# Nanobody substitutions against a bacterial peroxiredoxin

The target is a bacterial thioredoxin-dependent peroxiredoxin.

Target sequence: MARGTRGIGAGDTAPDFTLPDQSGNRVRLRDRLGERVVVLYFYPKDDTPGCTAEACAFRDSHEVFAEAGAEVIGISSDSVDRHAAFAGRHELPFTLLSDKGGAVRKDYGVPSVLGLLPGRVTYVIDRQGTVRHVFNSMTVIDKHVKEALSVVRDLAAVED

Starting nanobody, numbered sequentially along the chain: EVQLVESGGGLVQPGGSLRLSCAASDYPGSDDAMGWYRQAPGKGREFVAAILGDLKLWYADSVKGRFTISRDNSKNTVYLQMNSLRAEDTAVYYCAAQPAQGINRIYWGQGTQVTVSS

Backbone model:
């Protein structure tokens, strides 16, 4: 595991995991790869303004990601029930995973901010499970979506 | 390389106020996290307050309602207004900054002494 001081980066194999989604269904990362590129984004907490803005931005681009062969998956340490309420309130069409205890966040090496909050990091993972893009920013919300989409489209173009 | 310089410390009576400043140089971006930690004699460094961008603030429970963190329009300087000071606030106060990009690295200033004594 290459998650020492720098965490998972481009070129690394994405750590696998199985976590419950907002409906309580168990979702394994490797089961979603192979047919689709996965845009996996870690965020601090449901129902905060920044996390709401980020989820809504991914929602608003949902069809474009899907047409480019990608699935968006959000992950935080909120409970299944909190994810269900959050997704319902904002009509989020994509999967939210509950990482209680933060084990998956630690496997990816997602940094904390000043020791206070889990970070906000977006990964684009290709169908072979290789990380192709990492973007870490607590504040530049729209770049999480825009850069992920650009990489997804680049991957789709190579496949053609 | 980011360099942080604190100022504004000093001796003050209980119930008094001080305003700390932290000027940053070579700062790559305006959306970085900045904050204050403190270290009393014989204790570890503890969190006091932080600001992430212009809108997100955190405070330690022990200072909430008494301390206010703010950032000026240049965004290269962060302030800590400390009101209703108590003896337990006596410590060296360190400015911290964490760039928005890259590995989890925190830059520290050299510290400024705050002493609350009657």
């Amino acid at each position: 595991m290459a998650r020492g001081t720098r965490g998972i980066g481009a070129g690394d194999t994405a750590p696998d995991f199985t976590l419950p989604d907002q409906s309580g269904n168990r979702v394994r990362l490797r089961d979603r790869l192979g047919e689709r590129v996965v845009v996996l984004y870690f965020y601090p907490k449901d129902d905060t303004p920044g996390c709401t803005a980020e989820a809504c931005a991914f929602r608003d681009s949902h069809e474009v990601f899907a047409e480019a062969g990608a699935e968006v998956i959000g992950i935080s340490s909120d409970s299944v029930d909190r994810h269900a309420a959050f997704a319902g309130r904002h009509e989020l069409p994509f999967t939210l995973l509950s990482d209680k205890g933060g084990a998956v966040r630690k496997d990816y090496g997602v940094p904390s901010v000043l020791g206070l909050l889990p970070g906000r990091v977006t990964y684009v993972i290709d169908r072979q499970g290789t990380v192709r893009h990492v973007f870490n920013s607590m504040t530049v919300i729209d770049k999480h979506v825009k850069e992920a989409l650009s990489v997804v489209r680049d991957l789709a173009a190579v496949e053609d | 390389e980011v360099q942080l310089v604190e100022s504004g410390g000093g001796l003050v009576q209980p119930g008094g106020s001080l305003r700390l400043s932290c000027a940053a140089s070579d700062y790559p971006g305006s959306d970085d996290a900045m904050g204050w930690y403190r270290q009393a004699p014989g204790k570890g460094r503890e969190f006091v307050a932080a600001i992430l961008g212009d809108l997100k603030l955190w405070y330690a429970d022990s200072v909430k309602g008494r301390f206010t963190i703010s950032r000026d329009n240049s965004k290269n300087t962060v302030y800590l207004q400390m009101n209703s000071l108590r003896a337990e606030d006596t410590a060296v106060y360190y400015c911290a900054a964490q760039p928005a990009q890259g590995i989890n690295r925190i830059y520290w200033g050299q510290g400024t002494q705050v002493t609350v004594s009657s």

All structures and binding outcomes here are computed, not measured.

## The binder's loops and target residues 111–140

Q: Weaker or stronger: the binder with Leu52Trp and Gly53Trp in CDR2, plus Gln98Leu in CDR3?

A: Weaker, by prediction. Neither this variant nor the starting design can be placed reliably on the target, so contacts cannot explain the loss. The starting design remains the incumbent, the best so far, on which each step builds.

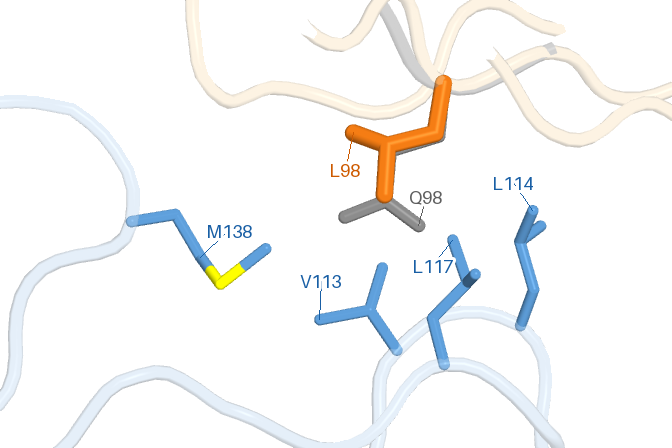
Gln98Leu near target Val113, Leu114 and Met138, with the old binder overlaid on the new pose (old side chain gray, new orange, target blue). Dashes in these pictures mark polar contacts in a single prediction; only those that persist from model to model count as bonds in the text.

Q: Should Ala100Leu and Ile103Leu, both in CDR3, go into affinity maturation?

A: Yes; they boost predicted binding and are carried forward. The binder now takes a defined position, with its Leu100 against target Val113 and Met138, while its Leu103 makes no consistent contact. Leucine plausibly reaches this hydrophobic patch better than alanine, though neither substitution is tested alone.

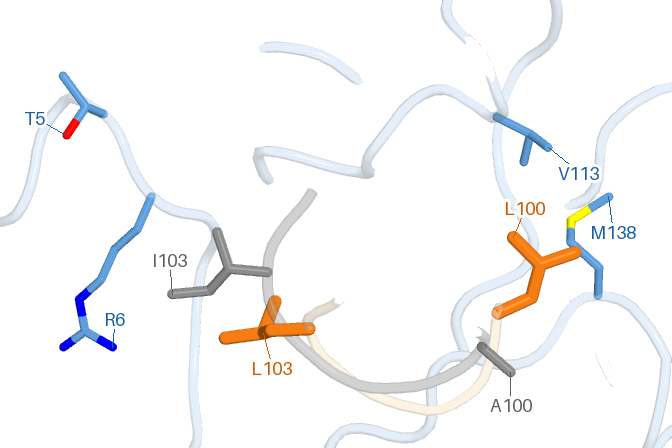
Ala100Leu and Ile103Leu with target Thr5, Arg6, Val113 and Met138.

Q: Is the CDR3 variant Gly102Asn expected to keep, gain or lose binding?

A: It is expected to gain, and becomes the incumbent. Glycine's backbone hydrogen-bonds to target Asn136, which asparagine only grazes. However, binder Leu100 gains a backbone-to-backbone hydrogen bond with target Met138 and contact with Thr139, and binder Leu103 meets target Pro111. Binder Asp31 loses its bond to target Thr139, and binder Trp58 leaves target Leu117. Replacing flexible glycine may favor a better-seated loop.

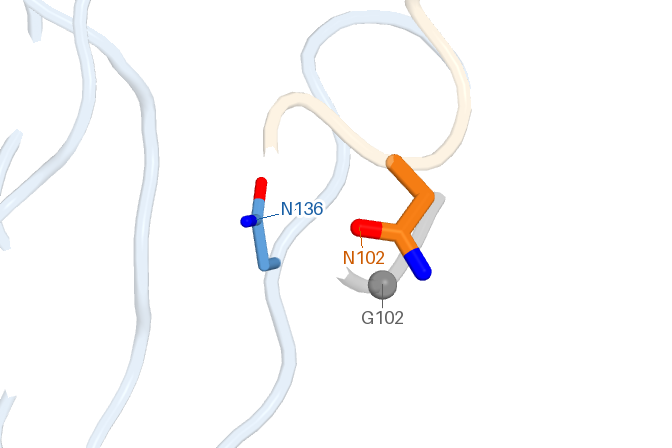
Gly102Asn beside target Asn136.

Q: Do Leu55Gly in CDR2 and Gln101Glu in CDR3 do anything to binding?

A: Not really; the prediction is neutral, and the incumbent stays. Position 55 has no lasting contact either way. Glutamate trades glutamine's packing against target Val140 for glancing contact with Asn136, Ser137 and Thr139. Binder Trp58 and Leu103 gain contact with target Leu117 and Ser112 respectively, perhaps offsetting binder Asn104's lost bond to target Asn136.

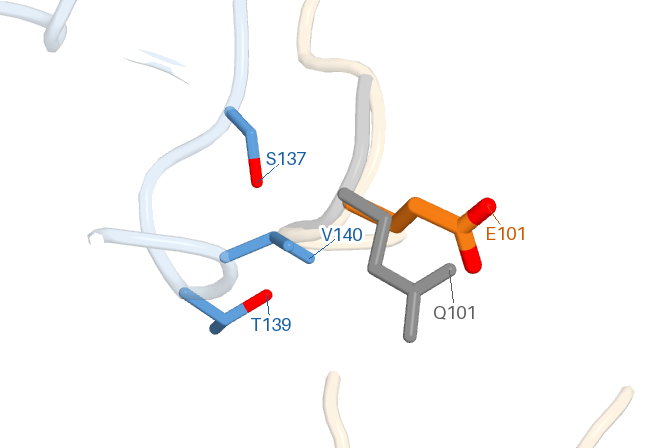
Gln101Glu near target Ser137, Thr139 and Val140.

Q: How would Met34Asn in CDR1, Trp58Lys in CDR2 and Gln101Glu change engagement with the target?

A: They strengthen modelled engagement, and all are kept. This time binder Glu101 retains the packing against target Val140 and adds a backbone hydrogen bond to Ser137. Position 34 skims target Leu114 before and after. Lysine largely gives up tryptophan's contact with target Leu116, which binder Leu52 now rests against. No single substitution can be credited.

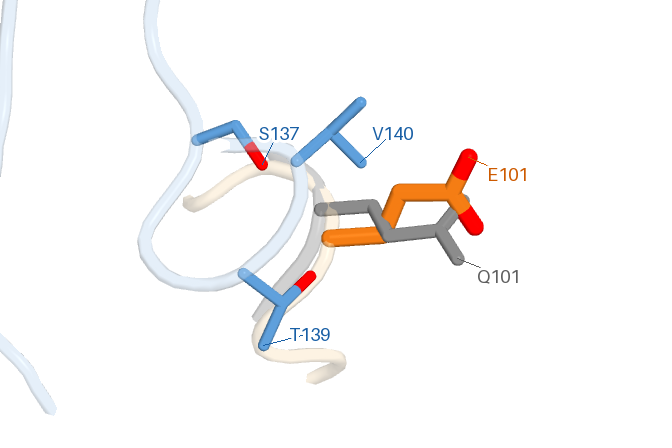
Gln101Glu with target Ser137, Thr139 and Val140.

## CDR2 and the target loop around Leu116

Q: Any binding penalty from Leu52Phe?

A: Yes, a predicted penalty. Leucine contacts target Leu116; phenylalanine also reaches Val113 and Leu117, and binder Asn102 gains a hydrogen bond to target Asn136. These added contacts do not explain the loss: touching more of the target need not mean fitting it better.

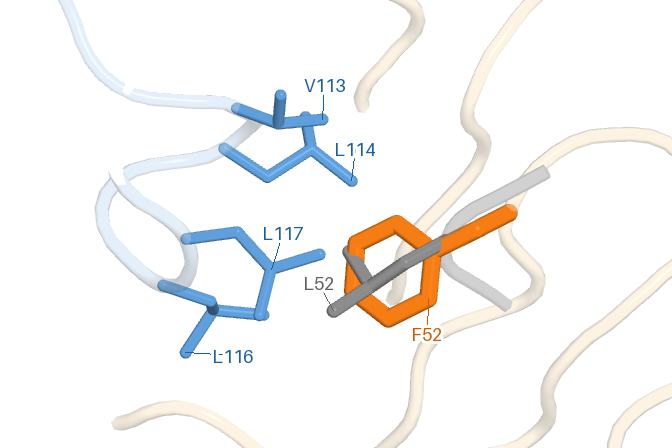
Leu52Phe among target Val113, Leu114, Leu116 and Leu117.

Q: Weaker or stronger: the binder with Leu52Trp and Gln98Val?

A: Much weaker in the prediction, with no dependable placement. In the incumbent, binder Gln98 lies against target Val113 and Leu114 and hydrogen-bonds to the backbone of Ser112 and Leu114. Valine's side chain cannot make such bonds, and tryptophan may crowd target Leu116. Either could be responsible.

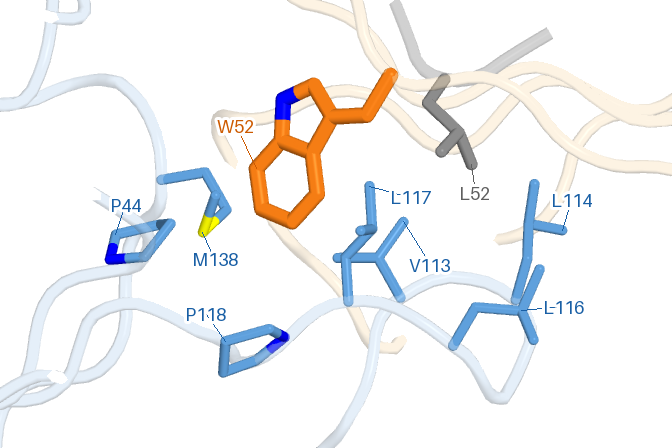
Leu52Trp near target Val113, Leu114, Leu116 and Leu117.

Q: Should Leu57Thr go into affinity maturation?

A: Optional; predicted binding seems unaffected, and it is not adopted. Leucine has no stable contact, while threonine brushes target Leu116. Binder Ala50 and Lys56 replace Phe47 and Leu52 against that residue, and Lys56 also reaches target Leu117. Binder Tyr37 loses its bond to target Leu114. The exchanges appear to cancel.

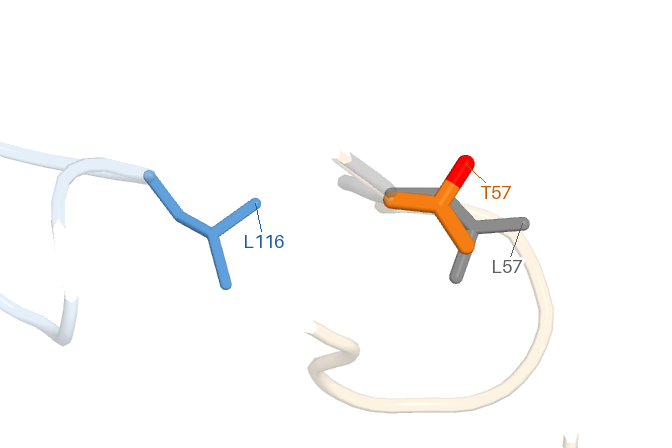
Leu57Thr near target Leu116, with the old binder overlaid on the new pose.

## CDR3 and the target surface around Met138

Q: Is Leu100Trp with Leu103Ile expected to keep, gain or lose binding?

A: It is expected to lose a great deal. Tryptophan still meets target Val113 and Met138 and adds Thr139, but loses the backbone bond with Met138. Isoleucine contacts target Pro111 and Asn136, without leucine's packing against Val113 and Met138 or its backbone bond to Asn136. Binder Glu101 and Asn104 also lose their hydrogen bonds, suggesting that the altered shapes displace the loop.

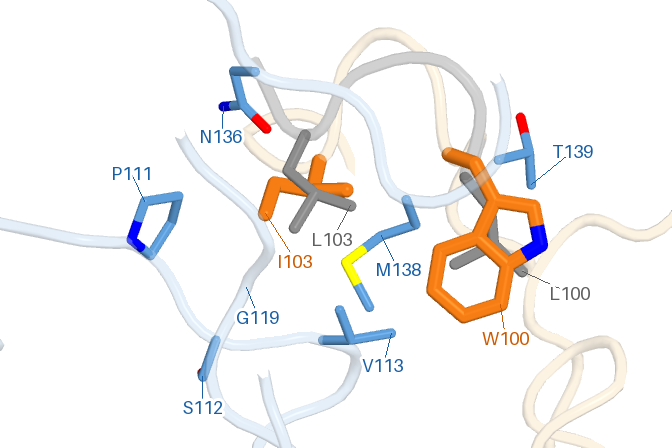
Leu100Trp and Leu103Ile with target Pro111, Val113, Asn136 and Met138.

Q: Do Leu100Phe and Asn104Ser do anything to binding?

A: Yes, they sharply weaken it in the model. Phenylalanine preserves leucine's contacts and adds target Thr139. The shorter serine loses asparagine's hydrogen bond to target Asn136, and binder Glu101 loses its bond to target Ser137. Extra packing seems a poor exchange for these polar contacts, though the substitutions' effects cannot be separated.

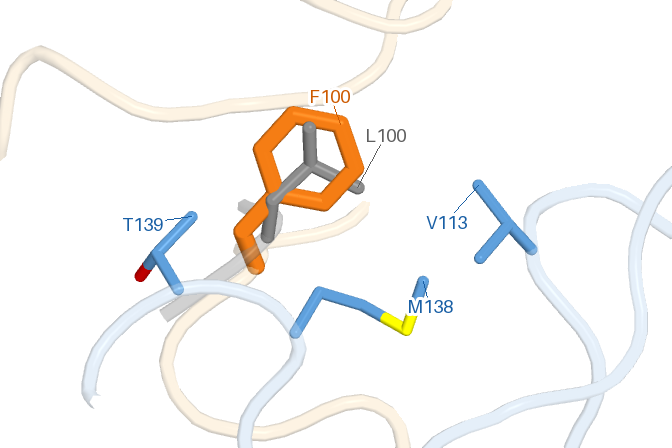
Leu100Phe beside target Val113, Met138 and Thr139.

Q: How would Ala50Arg in CDR2, with Leu100Phe and Leu103Tyr, change engagement?

A: They greatly weaken predicted engagement, leaving the binder's position uncertain. In the incumbent, binder Ala50 lightly touches target Leu114 and Leu116, probably a poor setting for a long, charged arginine. The aromatic rings may also overfill the space the binder's leucines occupy against target Val113 and Met138.

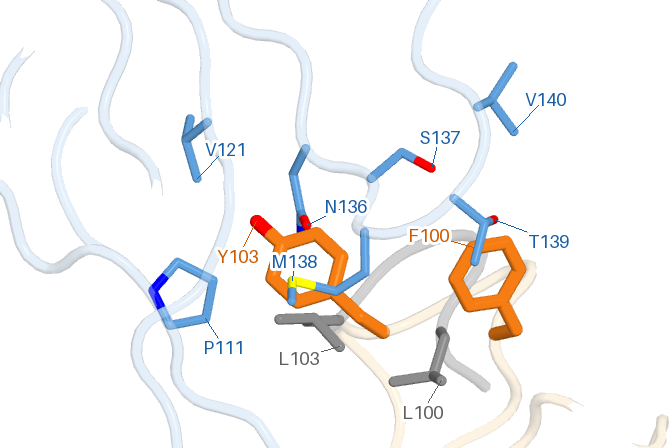
Leu100Phe and Leu103Tyr overlaid on the incumbent's pose, near target Pro111, Asn136 and Met138.

## The CDRs around target Leu114 and Asn136

Q: Any binding penalty from Leu52Val in CDR2 with Ile106Tyr in CDR3?

A: Yes, a large one is predicted. The shorter valine contacts target Val113 instead of Leu116, while tyrosine, like isoleucine, lies against target Leu114. Binder Glu101 loses contact with target Val140. Leucine's reach may matter at position 52, but the bulkier tyrosine could also contribute.

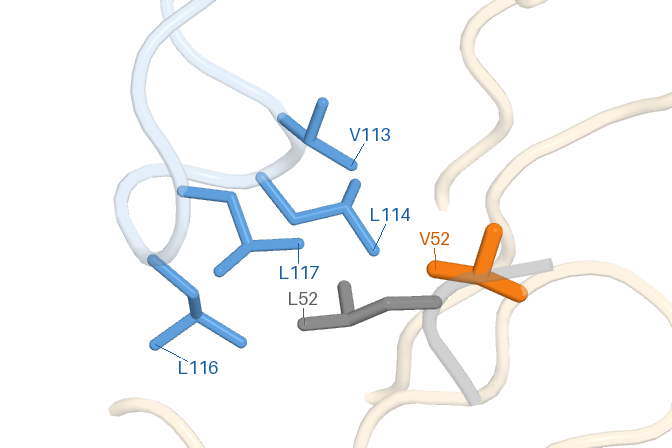
Leu52Val among target Val113, Leu114, Leu116 and Leu117.

Q: Weaker or stronger: the binder with Leu52Asp?

A: Far weaker, as computed, and no reliable complex emerges. A short, charged side chain replaces the leucine resting on target Leu116. Burying a carboxylate among nonpolar groups costs hydration without supplying a partner, a likely reason for the loss.

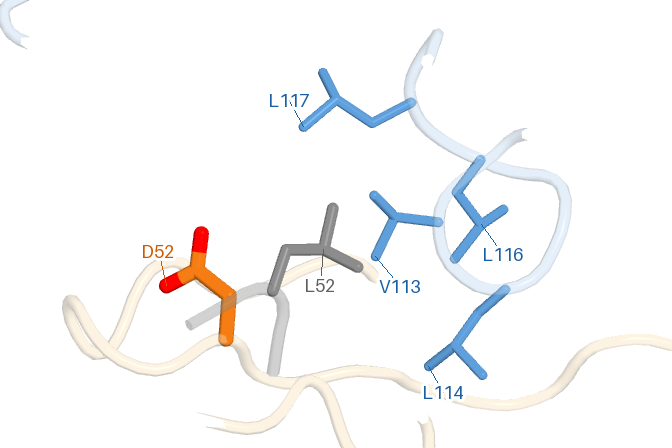
Leu52Asp overlaid on the incumbent's pose, near target Val113, Leu114, Leu116 and Leu117.

Q: Is Asp54Asn in CDR2 with Asn102Gly expected to keep, gain or lose binding?

A: A heavy loss is expected. Position 54 has no regular contact in either form. The restored glycine hydrogen-bonds through its backbone to target Asn136, but binder Leu103 and Asn104 lose their bonds to that residue, and binder Glu101 its bond to target Ser137. Together with the earlier Gly102Asn step, this suggests that asparagine helps by positioning its neighbors.

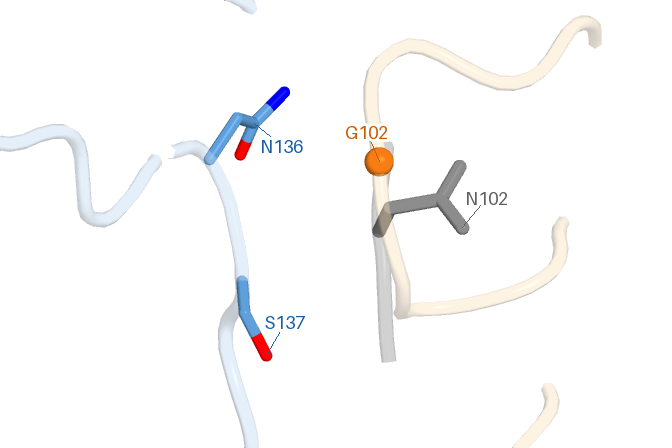
Asn102Gly beside target Asn136 and Ser137.

Q: Does Ser30Gly in CDR1 do anything to binding at all?

A: Not really; it is predicted to be neutral, and the incumbent stays. Neither serine nor glycine consistently touches the target, which probably explains the tolerance.

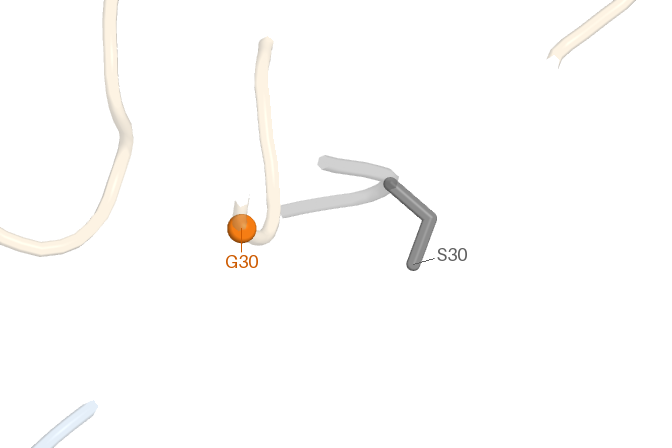
Ser30Gly, with the old binder overlaid on the new pose and no target residue close enough to draw.

Q: How would Leu52Arg, with Ala96Ser in CDR3, change engagement?

A: They weaken modelled engagement severely. Arginine loses leucine's contact with target Leu116 and finds no steady replacement, while position 96 only skims target Leu114 either way. Binder Glu101 lets go of target Ser137 and Val140, and binder Ile106 of target Leu114. As with aspartate, charge at position 52 seems ill-suited to this hydrophobic loop, though serine's part is unknown.

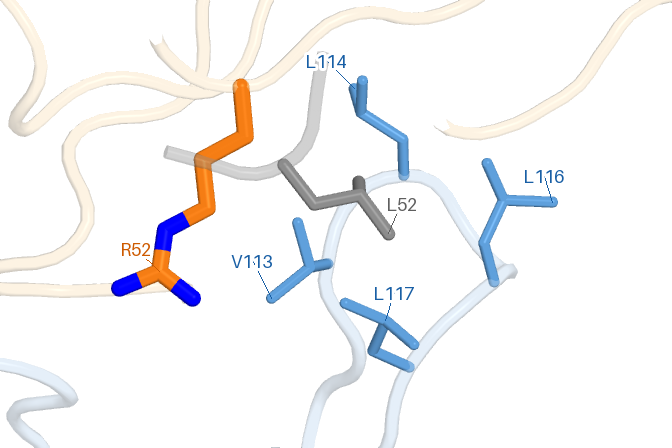
Leu52Arg near target Val113, Leu114, Leu116 and Leu117.

Q: Any binding penalty from Lys58Arg, Gln98Tyr and Leu103Pro?

A: Yes, a steep predicted penalty, with no trustworthy placement. Binder Lys58 only grazes target Leu116, so the CDR3 substitutions are likelier causes. Tyrosine may fail to reproduce glutamine's bonds to the backbone of target Ser112 and Leu114. Proline restricts the backbone and lacks an amide hydrogen, where leucine bonds to target Asn136 and contacts Pro111, Val113 and Met138.

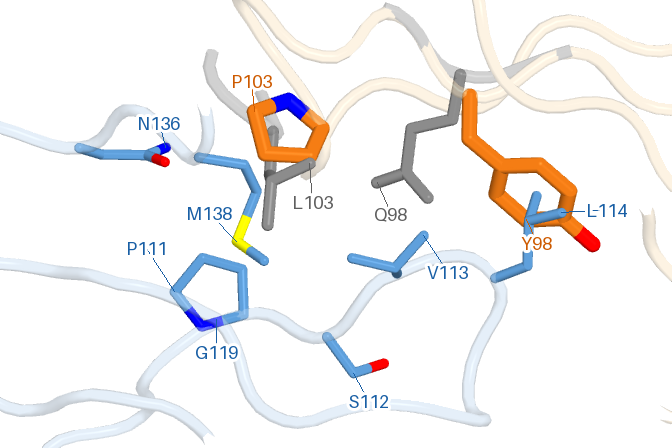
Gln98Tyr and Leu103Pro overlaid on the incumbent's pose, near target Pro111, Ser112, Leu114 and Asn136.

## The whole interface

The best design carries Met34Asn, Trp58Lys, Ala100Leu, Gln101Glu, Gly102Asn and Ile103Leu. It is predicted to bind far better than the start, with moderate confidence in its interface.

Final sequence: EVQLVESGGGLVQPGGSLRLSCAASDYPGSDDANGWYRQAPGKGREFVAAILGDLKLKYADSVKGRFTISRDNSKNTVYLQMNSLRAEDTAVYYCAAQPLENLNRIYWGQGTQVTVSS

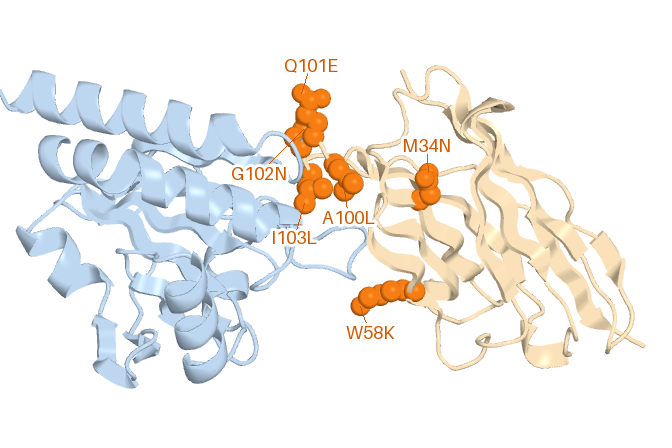
The final complex, with the target pale blue, the binder pale orange and side chains that differ from the start as orange spheres.

The predictions favor aliphatic packing supported by hydrogen bonds. In CDR3, that means Leu100 and Leu103 against target Val113 and Met138, and Gln98 bonding to the target loop's backbone. The binder's backbone at 100, 101 and 103, along with Asn104, bonds to target residues 136–138. Binder Glu101 rests on target Val140, and asparagine is preferred to glycine at 102.

Along the target's hydrophobic loop, they favor binder Leu52 and framework Phe47 against target Leu116, with binder Ala33 and Ile106 against target Leu114 and framework Tyr37 bonding to its backbone. They disfavor charged or aromatic residues at 52. Variants with valine at 52, aromatics at 100 or replacements for Gln98 also fare poorly, though always alongside other substitutions. Added bulk is best avoided where it costs CDR3 its hydrogen bonds.